Student: Which surface of the target does this binder cover? The target is a DNA-binding transcriptional regulator of the XRE family, from an unclassified Prevotella, and the binder is a nanobody.
Target sequence: MTDRDETRRRIGLRIAEIRAARKISQTQLAGLTGIKQGNISRIELGRYSVGLDTLETIARALGCTVDFVEAGE
Starting nanobody: QVQLQESGGGLVQAGGSLRLSCAASGRTSGIRWIGWFRQAPGKEREFVATVFVDDGKLVYADFVKGRFTLSRDNAKNMVYLQMNSLKPEDTAVYYCGALAPRDSSSPSGFPYYWGQGTQVTVSS

Predicted complex (target, then binder):
Amino acid sequence: MTDRDETRRRIGLRIAEIRAARKISQTQLAGLTGIKQGNISRIELGRYSVGLDTLETIARALGCTVDFVEAGE
Amino acid sequence: QVQLQESGGGLVQAGGSLRLSCAASGRTSGIRWIGWFRQAPGKEREFVATVFVDDGKLVYADFVKGRFTLSRDNAKNMVYLQMNSLKPEDTAVYYCGALAPRDSSSPSGFPYYWGQGTQVTVSS
Repeated sequence: MTDRDETRRRIGLRIAEIRAARKISQTQLAGLTGIKQGNISRIELGRYSVGLDTLETIARALGCTVDFVEAGE
Repeated sequence: QVQLQESGGGLVQAGGSLRLSCAASGRTSGIRWIGWFRQAPGKEREFVATVFVDDGKLVYADFVKGRFTLSRDNAKNMVYLQMNSLKPEDTAVYYCGALAPRDSSSPSGFPYYWGQGTQVTVSS
């Protein structure tokens, strides 16, 4: 498993966790973002790499921002 | 907390129009987006339209096809859904929904707030 694969899976899992905490279904998130529900599922499973604009669109729908976390925190 | 109250539903003939209103009250300054969803009997609640508060971006479901227009009055914390060219398949309970913080001491939780819904019935 490459570092890129691990990051994709970690971020996808994080999206799923936040969506569930907000009690938003994948179908509802699809509506809010304009992303097909099947692609939401693939993103959450780490099976699809998204660009920054798509990631920002998801973050906005979930009430989040995208940023860098410094190493060692 | 945020409270949402819908109004403006009713019975209308196909081809007609209705304007739904949603009043937001409580801790409204933290709302990230606010909009409309609908639920027909036996179906899941589906997205209709929303506005993102930070830049005013409007997003509509594909089935809207220009028939509905969302607008927001920031000063009054009101969101409106103008529905034109109504069809019988638009018959549903329409809910105002919003994403906002639950409280200032719970930074990880942005709960989903819903109103109680307003019935829209479109007769053929």

Tutor: It covers a patch built from helices and the loops beside them. Arg22, Lys23 and Arg60 make the patch basic; Ile24, Leu32, Ala61 and Leu62 give it greasy spots, with Gly31 and Gly63 between them. The nanobody sets Trp33 on Leu32 and Ala61, Phe52 on Arg60 and Ala61, and Asp54 and Asp55 against Arg60. Its third loop, CDR3, reaches Leu62 with Leu99, Arg22 with Phe110 and Ile24 with Tyr112. Residues are numbered straight along each chain, not by an antibody scheme. Structures and outcomes alike are computed from modelled interfaces; no experiment has tested them.

Student: Take Asp55Asn + Phe110Leu, one swap in CDR2 and one in CDR3. What follows?

Tutor: Asp55 forms a salt bridge with the target's Arg60, and Phe110 packs against Arg22. With both swaps, predicted binding is reduced, so the working design stays as it is. The model gives no trustworthy placement for either new side chain. Asn is neutral, so a lost charge pairing with Arg60 is a likely factor, but the pair doesn't show which swap matters more.

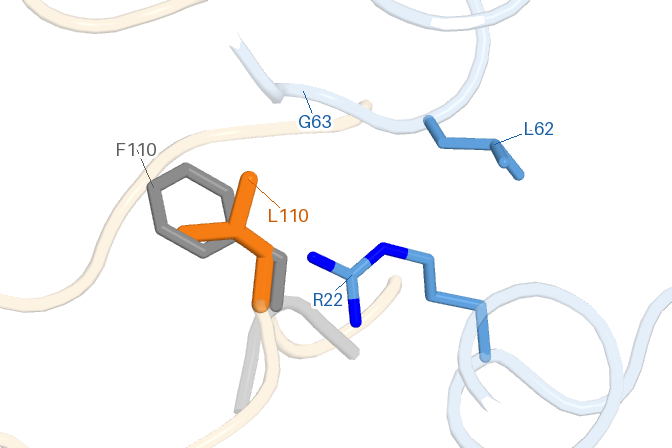
Close-up of the binder's Phe110Leu swap, old side chain gray and new one orange, near target residues Arg22, Leu62 and Gly63 in blue. In every panel, a dashed line is a polar contact in that particular model; the text follows the consensus of the predictions, so the two can differ.

Student: Next is Arg32Trp, in CDR1. What does Arg32 do beforehand?

Tutor: Very little: it only grazes Gly63 of the target. With Trp there, predicted binding is improved, and Arg32Trp is carried forward. Trp32 packs on Gly63 and hydrogen-bonds to the backbone of Arg60. Nearby, the binder's Leu99 now also packs on Arg22, and Phe110 also reaches Gly63. Probably a large aromatic side chain simply uses this spot better than a positive one beside a basic patch.

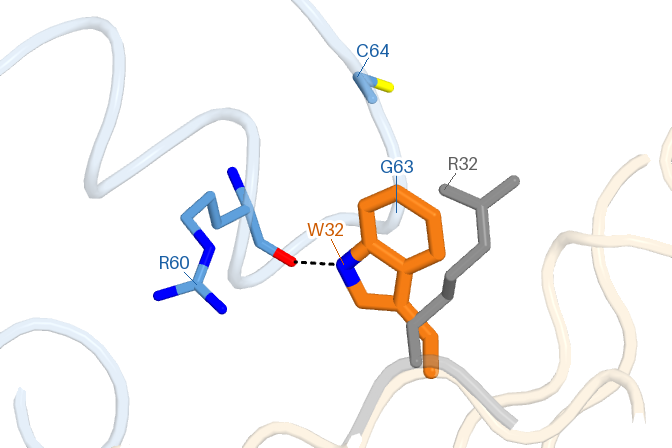
Close-up of the binder's Arg32Trp swap near target residues Arg60, Gly63 and Cys64.

Student: Now three at once: Trp33Asn + Phe52Tyr + Asp54Glu. What is at stake?

Tutor: Much of the centre. Trp33 packs on Leu32 and Ala61 and hydrogen-bonds to Ala61's backbone, Phe52 packs on Arg60 and Ala61, and Asp54 pairs with Arg60. The variant is much less likely to bind, by the model, and is set aside. None of the three new residues has a dependable position, so no replacement contacts can be read. Asn is small and polar, a poor stand-in for Trp on a greasy patch, though the blame can't be divided among the three.

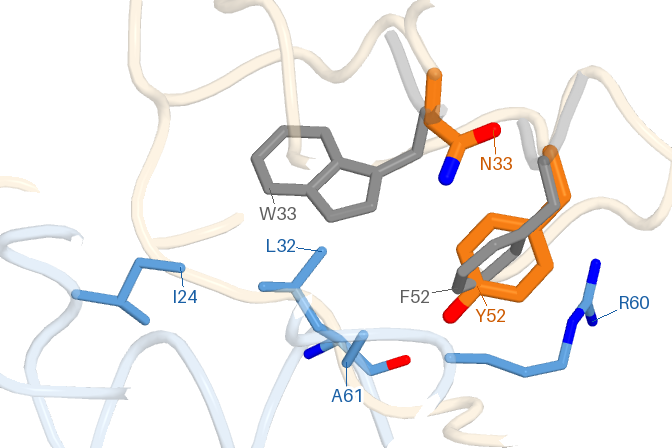
Close-up of the binder's Trp33Asn and Phe52Tyr swaps, the variant laid onto the earlier design's pose, near target residues Ile24, Leu32, Arg60 and Ala61.

Student: What about Asp54His + Leu99Ile?

Tutor: Asp54 holds its salt bridge with Arg60, while Leu99 packs on Arg22 and Leu62. Predicted affinity is far lower with the pair, and the working design is kept. Neither His54 nor Ile99 is placed with any certainty. His lacks the negative charge that Asp offers Arg60, which may explain part of the drop; what Ile99 contributes can't be separated.

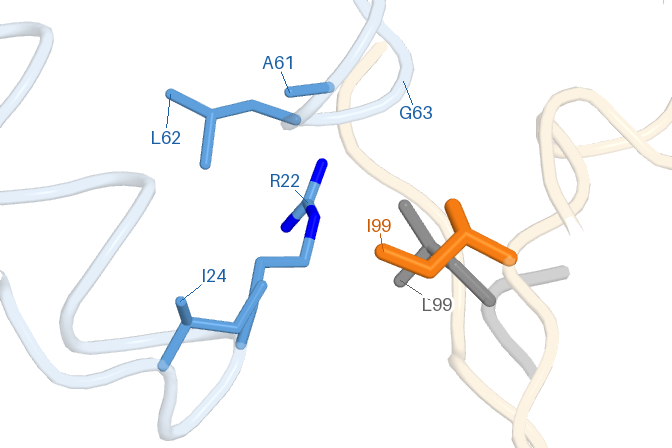
Close-up of the binder's Leu99Ile swap near target residues Arg22, Ile24, Ala61, Leu62 and Gly63.

Student: Phe110His stands alone. Does CDR3 need the Phe?

Tutor: Phe110 packs on Arg22 and Gly63 of the target. Swapping it for His leaves predicted binding about the same, so nothing is carried forward. His110 makes only faint contact, with Ala21 and Lys23. Phe110's packing therefore seems to add little on balance.

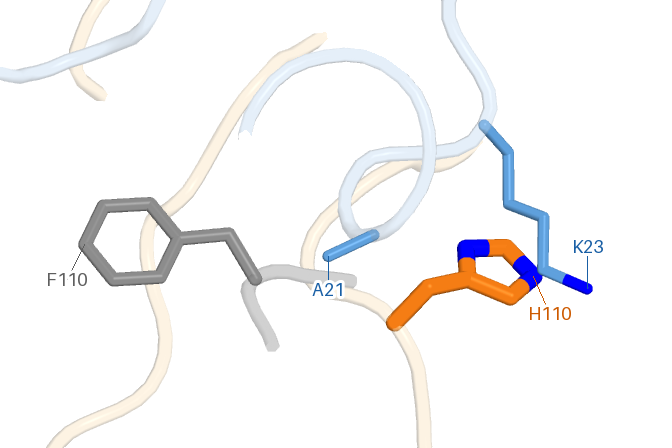
Close-up of the binder's Phe110His swap, the old binder laid onto the new pose, near target residues Ala21 and Lys23.

Student: Then consider Trp33Pro + Phe110Glu.

Tutor: Trp33 is the residue on Leu32 and Ala61, with its hydrogen bond to Ala61's backbone; Phe110 sits on Arg22 and Gly63. For this variant, predicted binding is severely reduced, and both swaps are dropped. The modelled positions of Pro33 and Glu110 are too uncertain to interpret. Pro has neither the aromatic surface of Trp nor a polar side-chain group to hydrogen-bond with, so losing Trp33 is a reasonable suspect, though not an isolated one.

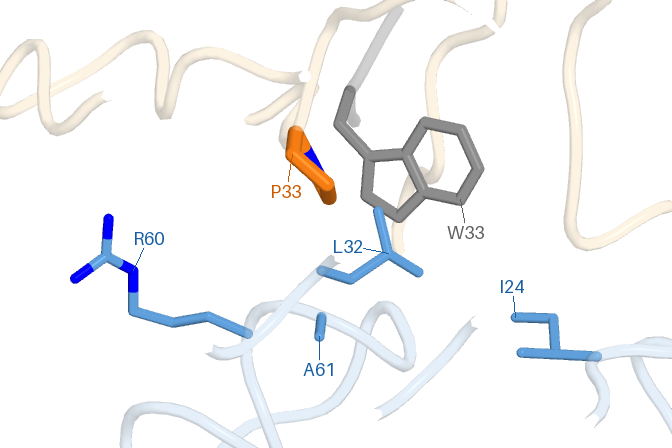
Close-up of the binder's Trp33Pro swap near target residues Ile24, Leu32, Arg60 and Ala61.

Student: Ser108Asp + Phe110Met keeps to CDR3. What do the old residues touch?

Tutor: Ser108 has no lasting contact with the target, and Phe110 packs on Arg22 and Gly63. By the model, the variant is no more and no less likely to bind, and the working design stands. Asp108 still touches nothing steadily; Met110 keeps Gly63 but gives up Arg22. Met is also greasy, which may be enough at this forgiving position.

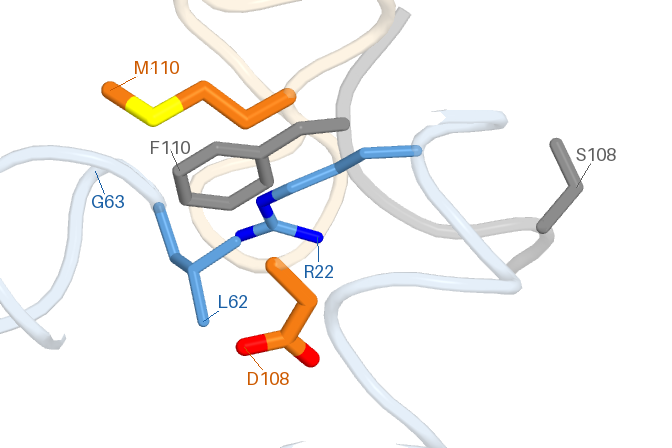
Close-up of the binder's Phe110Met and Ser108Asp swaps near target residues Arg22, Leu62 and Gly63.

Student: And Pro101Trp, also in CDR3?

Tutor: Pro101 has no steady contact with the target. Predicted affinity hardly moves, and Pro101 stays. Trp101 finds no steady contact either, while the binder's Trp33 loses its packing on Ala61. Size alone buys nothing here, presumably because the new side chain has no target surface to rest on.

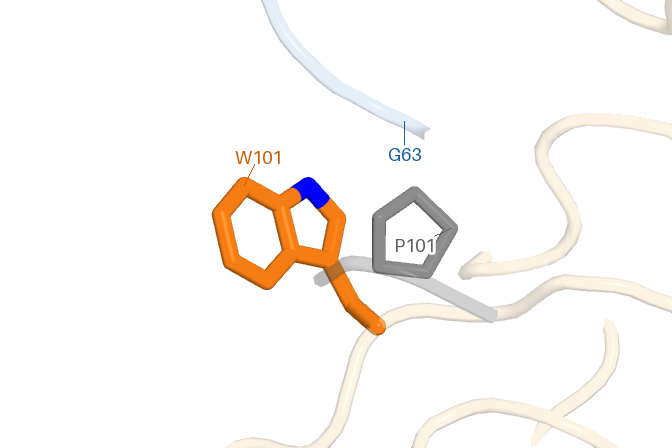
Close-up of the binder's Pro101Trp swap near target residue Gly63.

Student: Asp54Leu changes only the CDR2 acid. How does that go?

Tutor: Asp54 is one of two acids pairing with Arg60. With Leu in its place, predicted binding is reduced, and Asp54 is retained. Leu54 has no reliable modelled position. Since this swap stands alone, the drop belongs to position 54, and the likely reason is that an uncharged side chain can't form a salt bridge with Arg60.

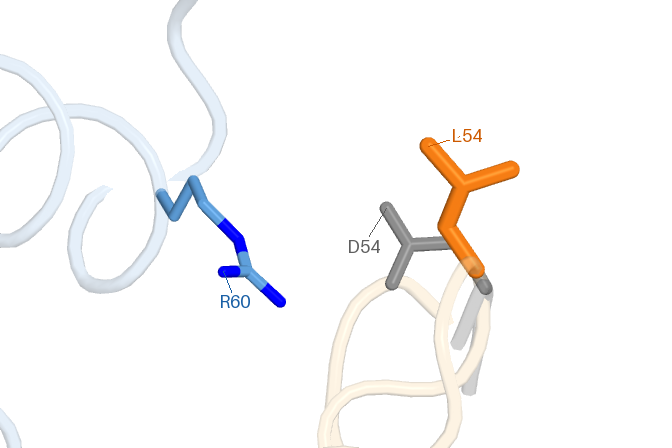
Close-up of the binder's Asp54Leu swap near target residue Arg60.

Student: A CDR2 triple: Phe52Val + Lys57Trp + Val59Phe. What are the starting contacts?

Tutor: Phe52 packs on Arg60 and Ala61, Lys57 sits near Arg60 with the same charge, and Val59 lightly touches Gly31 and Leu32. Predicted affinity is much lower with all three swaps, so none is kept. The model can't settle where the new side chains go. Val is smaller than Phe and not aromatic, so weaker cover over Arg60 and Ala61 is plausible. Removing Lys57's like charge doesn't rescue the variant, but its separate effect is hidden.

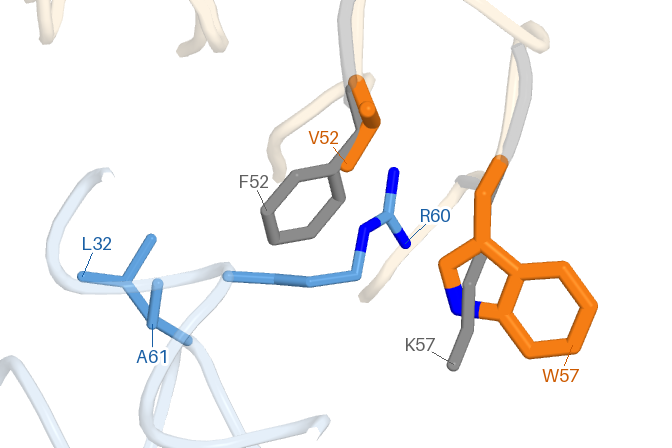
Close-up of the binder's Lys57Trp and Phe52Val swaps, the variant laid onto the earlier design's pose, near target residues Leu32, Arg60 and Ala61.

Student: Val59Leu is a gentler swap, one greasy residue for another. What does it do?

Tutor: Val59 makes slight contact with Gly31 and Leu32. Even so, the variant is less likely to bind, by the model, and Val59 remains. Leu59 gets no confident placement. Leu is a little bulkier, so a tight fit is one possible reason, but the contacts don't demonstrate it.

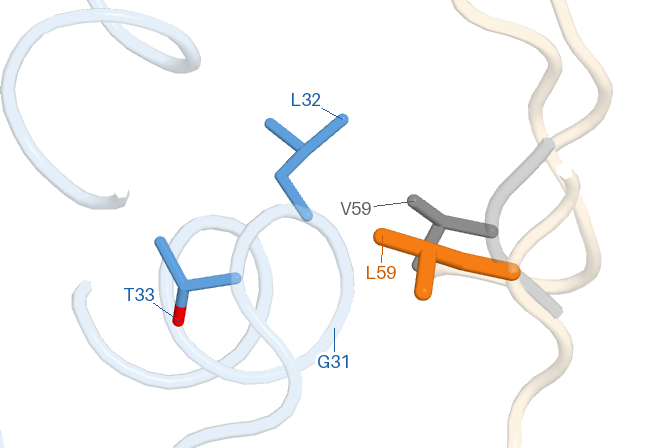
Close-up of the binder's Val59Leu swap near target residues Gly31, Leu32 and Thr33.

Student: Back to position 101, with Pro101Glu.

Tutor: Pro101 is still without a steady target contact. Predicted binding is reduced with Glu, and the working design doesn't change. Glu101 touches nothing steadily either, so the contacts don't explain the loss. An acid might seem welcome near a basic patch, but charge needs a partner within reach.

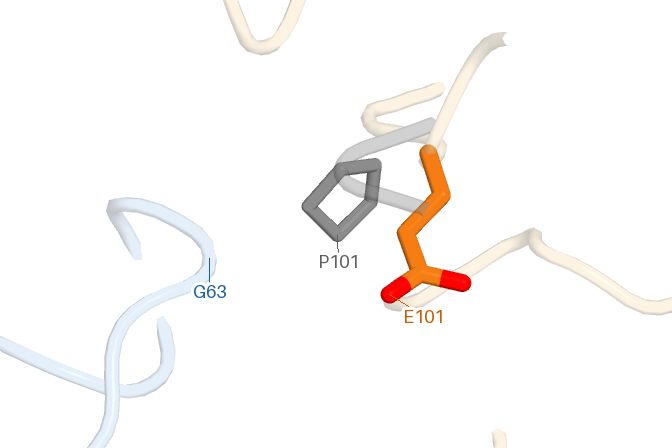
Close-up of the binder's Pro101Glu swap near target residue Gly63.

Student: Here is a CDR3 triple: Phe110His + Pro111Asp + Tyr112Leu. What does it replace?

Tutor: Phe110 packs on Arg22 and Gly63, Pro111 has no steady contact, and Tyr112 packs on Arg22 and Lys23. Predicted affinity is far higher with the triple, and all three swaps join the working design. His110 lightly touches Arg22 and Gly63, Asp111 lightly touches Ala21 and Arg22, and Leu112 packs on Ile24 while sharing a backbone-to-backbone hydrogen bond with Arg22. The binder's Arg102 also comes near Arg22, a like charge that should not help. Phe110His alone changes nothing, so the gain probably needs Asp111, Leu112 or the combination; an acid beside Arg22 is sensible chemistry.

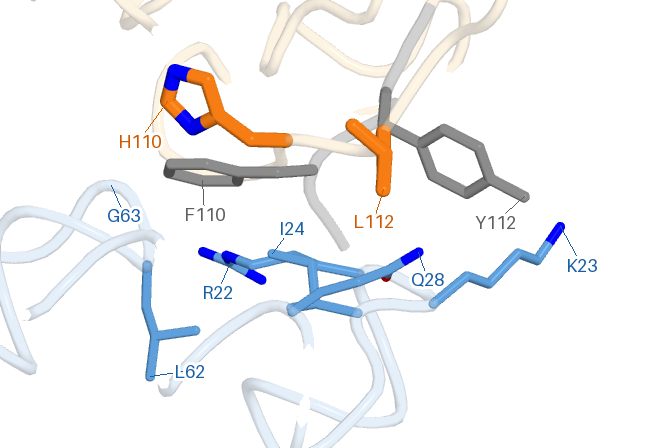
Close-up of the binder's Tyr112Leu and Phe110His swaps near target residues Arg22, Lys23, Ile24, Gln28, Leu62 and Gly63.

Student: On that new background, what about Phe52Leu?

Tutor: Phe52 packs on both Arg60 and Ala61. Leu there makes predicted binding weaker, and Phe52 is kept. Leu52 still packs on Arg60 but no longer on Ala61. The smaller, non-aromatic side chain likely covers less of the patch.

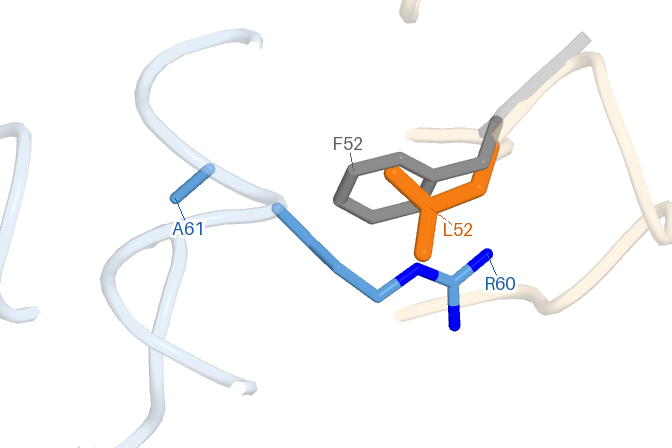
Close-up of the binder's Phe52Leu swap near target residues Arg60 and Ala61.

Student: Phe52Glu + Val59His puts an acid facing Arg60. Is that a fair trade?

Tutor: It gives up Phe52's packing on Arg60 and Ala61, and Val59's light touch on Gly31 and Leu32. The variant is far less likely to bind, by the model, and neither swap is kept. Glu52 does form a salt bridge with Arg60, Phe37 gains packing on Leu32, and Lys57 no longer sits close to Arg60. But His59 has no steady contact. Another charge pairing apparently doesn't repay the lost greasy contact, though the two swaps aren't separated.

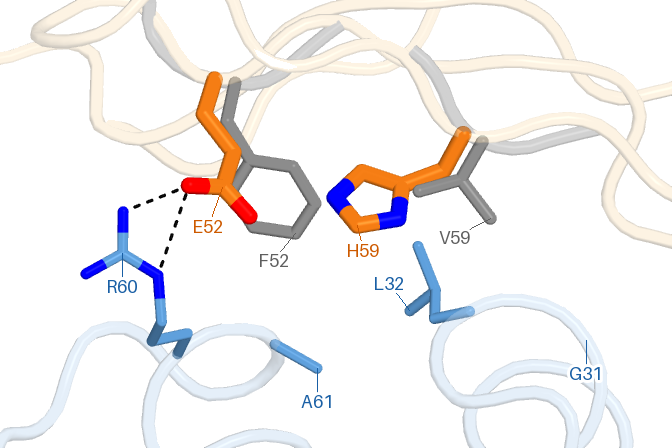
Close-up of the binder's Phe52Glu and Val59His swaps near target residues Gly31, Leu32, Arg60 and Ala61.

Student: And Phe52Tyr + Pro107Gln?

Tutor: Phe52 has the same two partners, Arg60 and Ala61, and Pro107 has no steady one. Predicted binding is improved, and both swaps are carried forward. Tyr52 packs on Arg60 and hydrogen-bonds to Ala61's backbone; Gln107 still lacks a steady contact. Tyr stays aromatic and adds a polar group, so it is the likelier source of the gain, but Gln107 isn't ruled out.

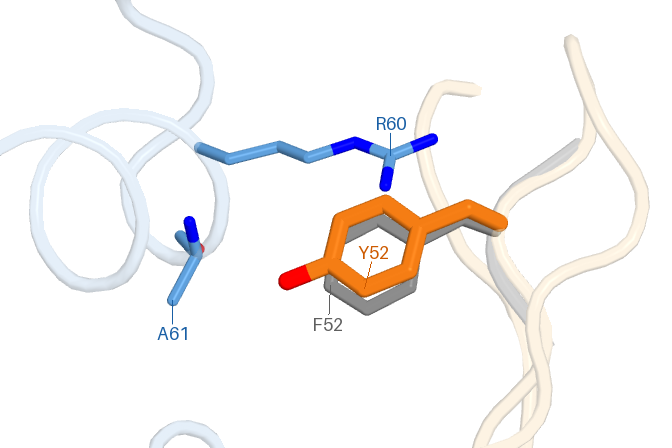
Close-up of the binder's Phe52Tyr swap near target residues Arg60 and Ala61.

Student: Consider Thr50Tyr + Leu112Gly, in CDR2 and CDR3.

Tutor: Thr50 packs on Leu32, and Leu112 lies lightly against Arg22, Lys23 and Ile24. Predicted affinity falls sharply, and the working design holds. Tyr50 still packs on Leu32 and adds a hydrogen bond to its backbone, while Gly112 keeps a backbone-to-backbone bond with Arg22. However, Arg45 loses its backbone hydrogen bond to Gln28. Gly has no side chain to cover Ile24, which may contribute, but the pair leaves the main cause open.

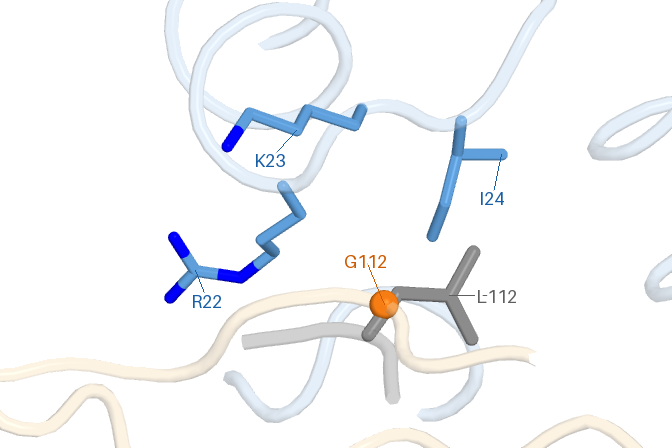
Close-up of the binder's Leu112Gly swap near target residues Arg22, Lys23 and Ile24.

Student: Which design is the overall best, then?

Tutor: The one carrying Arg32Trp, Phe52Tyr, Pro107Gln, Phe110His, Pro111Asp and Tyr112Leu. Its predicted binding is far better than the starting nanobody's.
Final design: QVQLQESGGGLVQAGGSLRLSCAASGRTSGIWWIGWFRQAPGKEREFVATVYVDDGKLVYADFVKGRFTLSRDNAKNMVYLQMNSLKPEDTAVYYCGALAPRDSSSQSGHDLYWGQGTQVTVSS

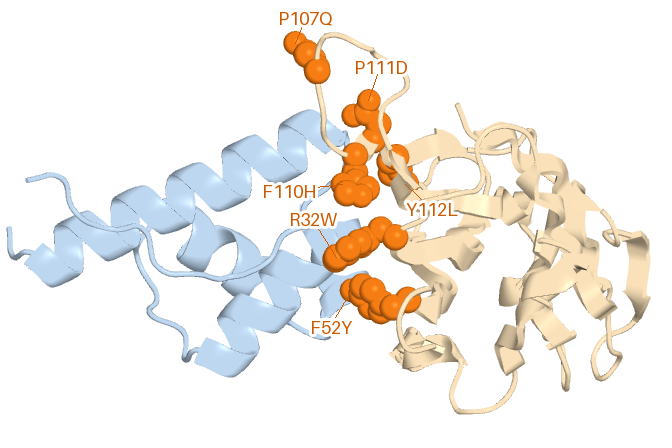
The whole final complex, target pale blue and binder pale orange, with the side chains that differ from the start as orange spheres.

Student: So what does this target want from a binder?

Tutor: The predictions favor aromatic side chains over the greasy patch, with acids at its basic edge. Trp33 covers Leu32 and Ala61, and both variants that remove it fare far worse, though always alongside other swaps. Trp32 adds Gly63 and Arg60's backbone. Position 52 favors an aromatic: Leu alone is worse, and Tyr appears in both a failing and a winning combination.

Arg60 wants a negative partner. Asp54 has the clearest support, since Leu alone weakens predicted binding; Asp55 is backed only by a paired swap. Keep Leu99 and Val59 too, although the case for Leu99 also rests on a pair. In CDR3, position 110 tolerates His or Met, while Asp111 and Leu112 look useful as part of their triple.

What to avoid is small or polar residues in place of Trp33, an acid in place of the aromatic at 52, and an acid at 101, where nothing on the target answers it. A new contact is not a gain if it costs a better one.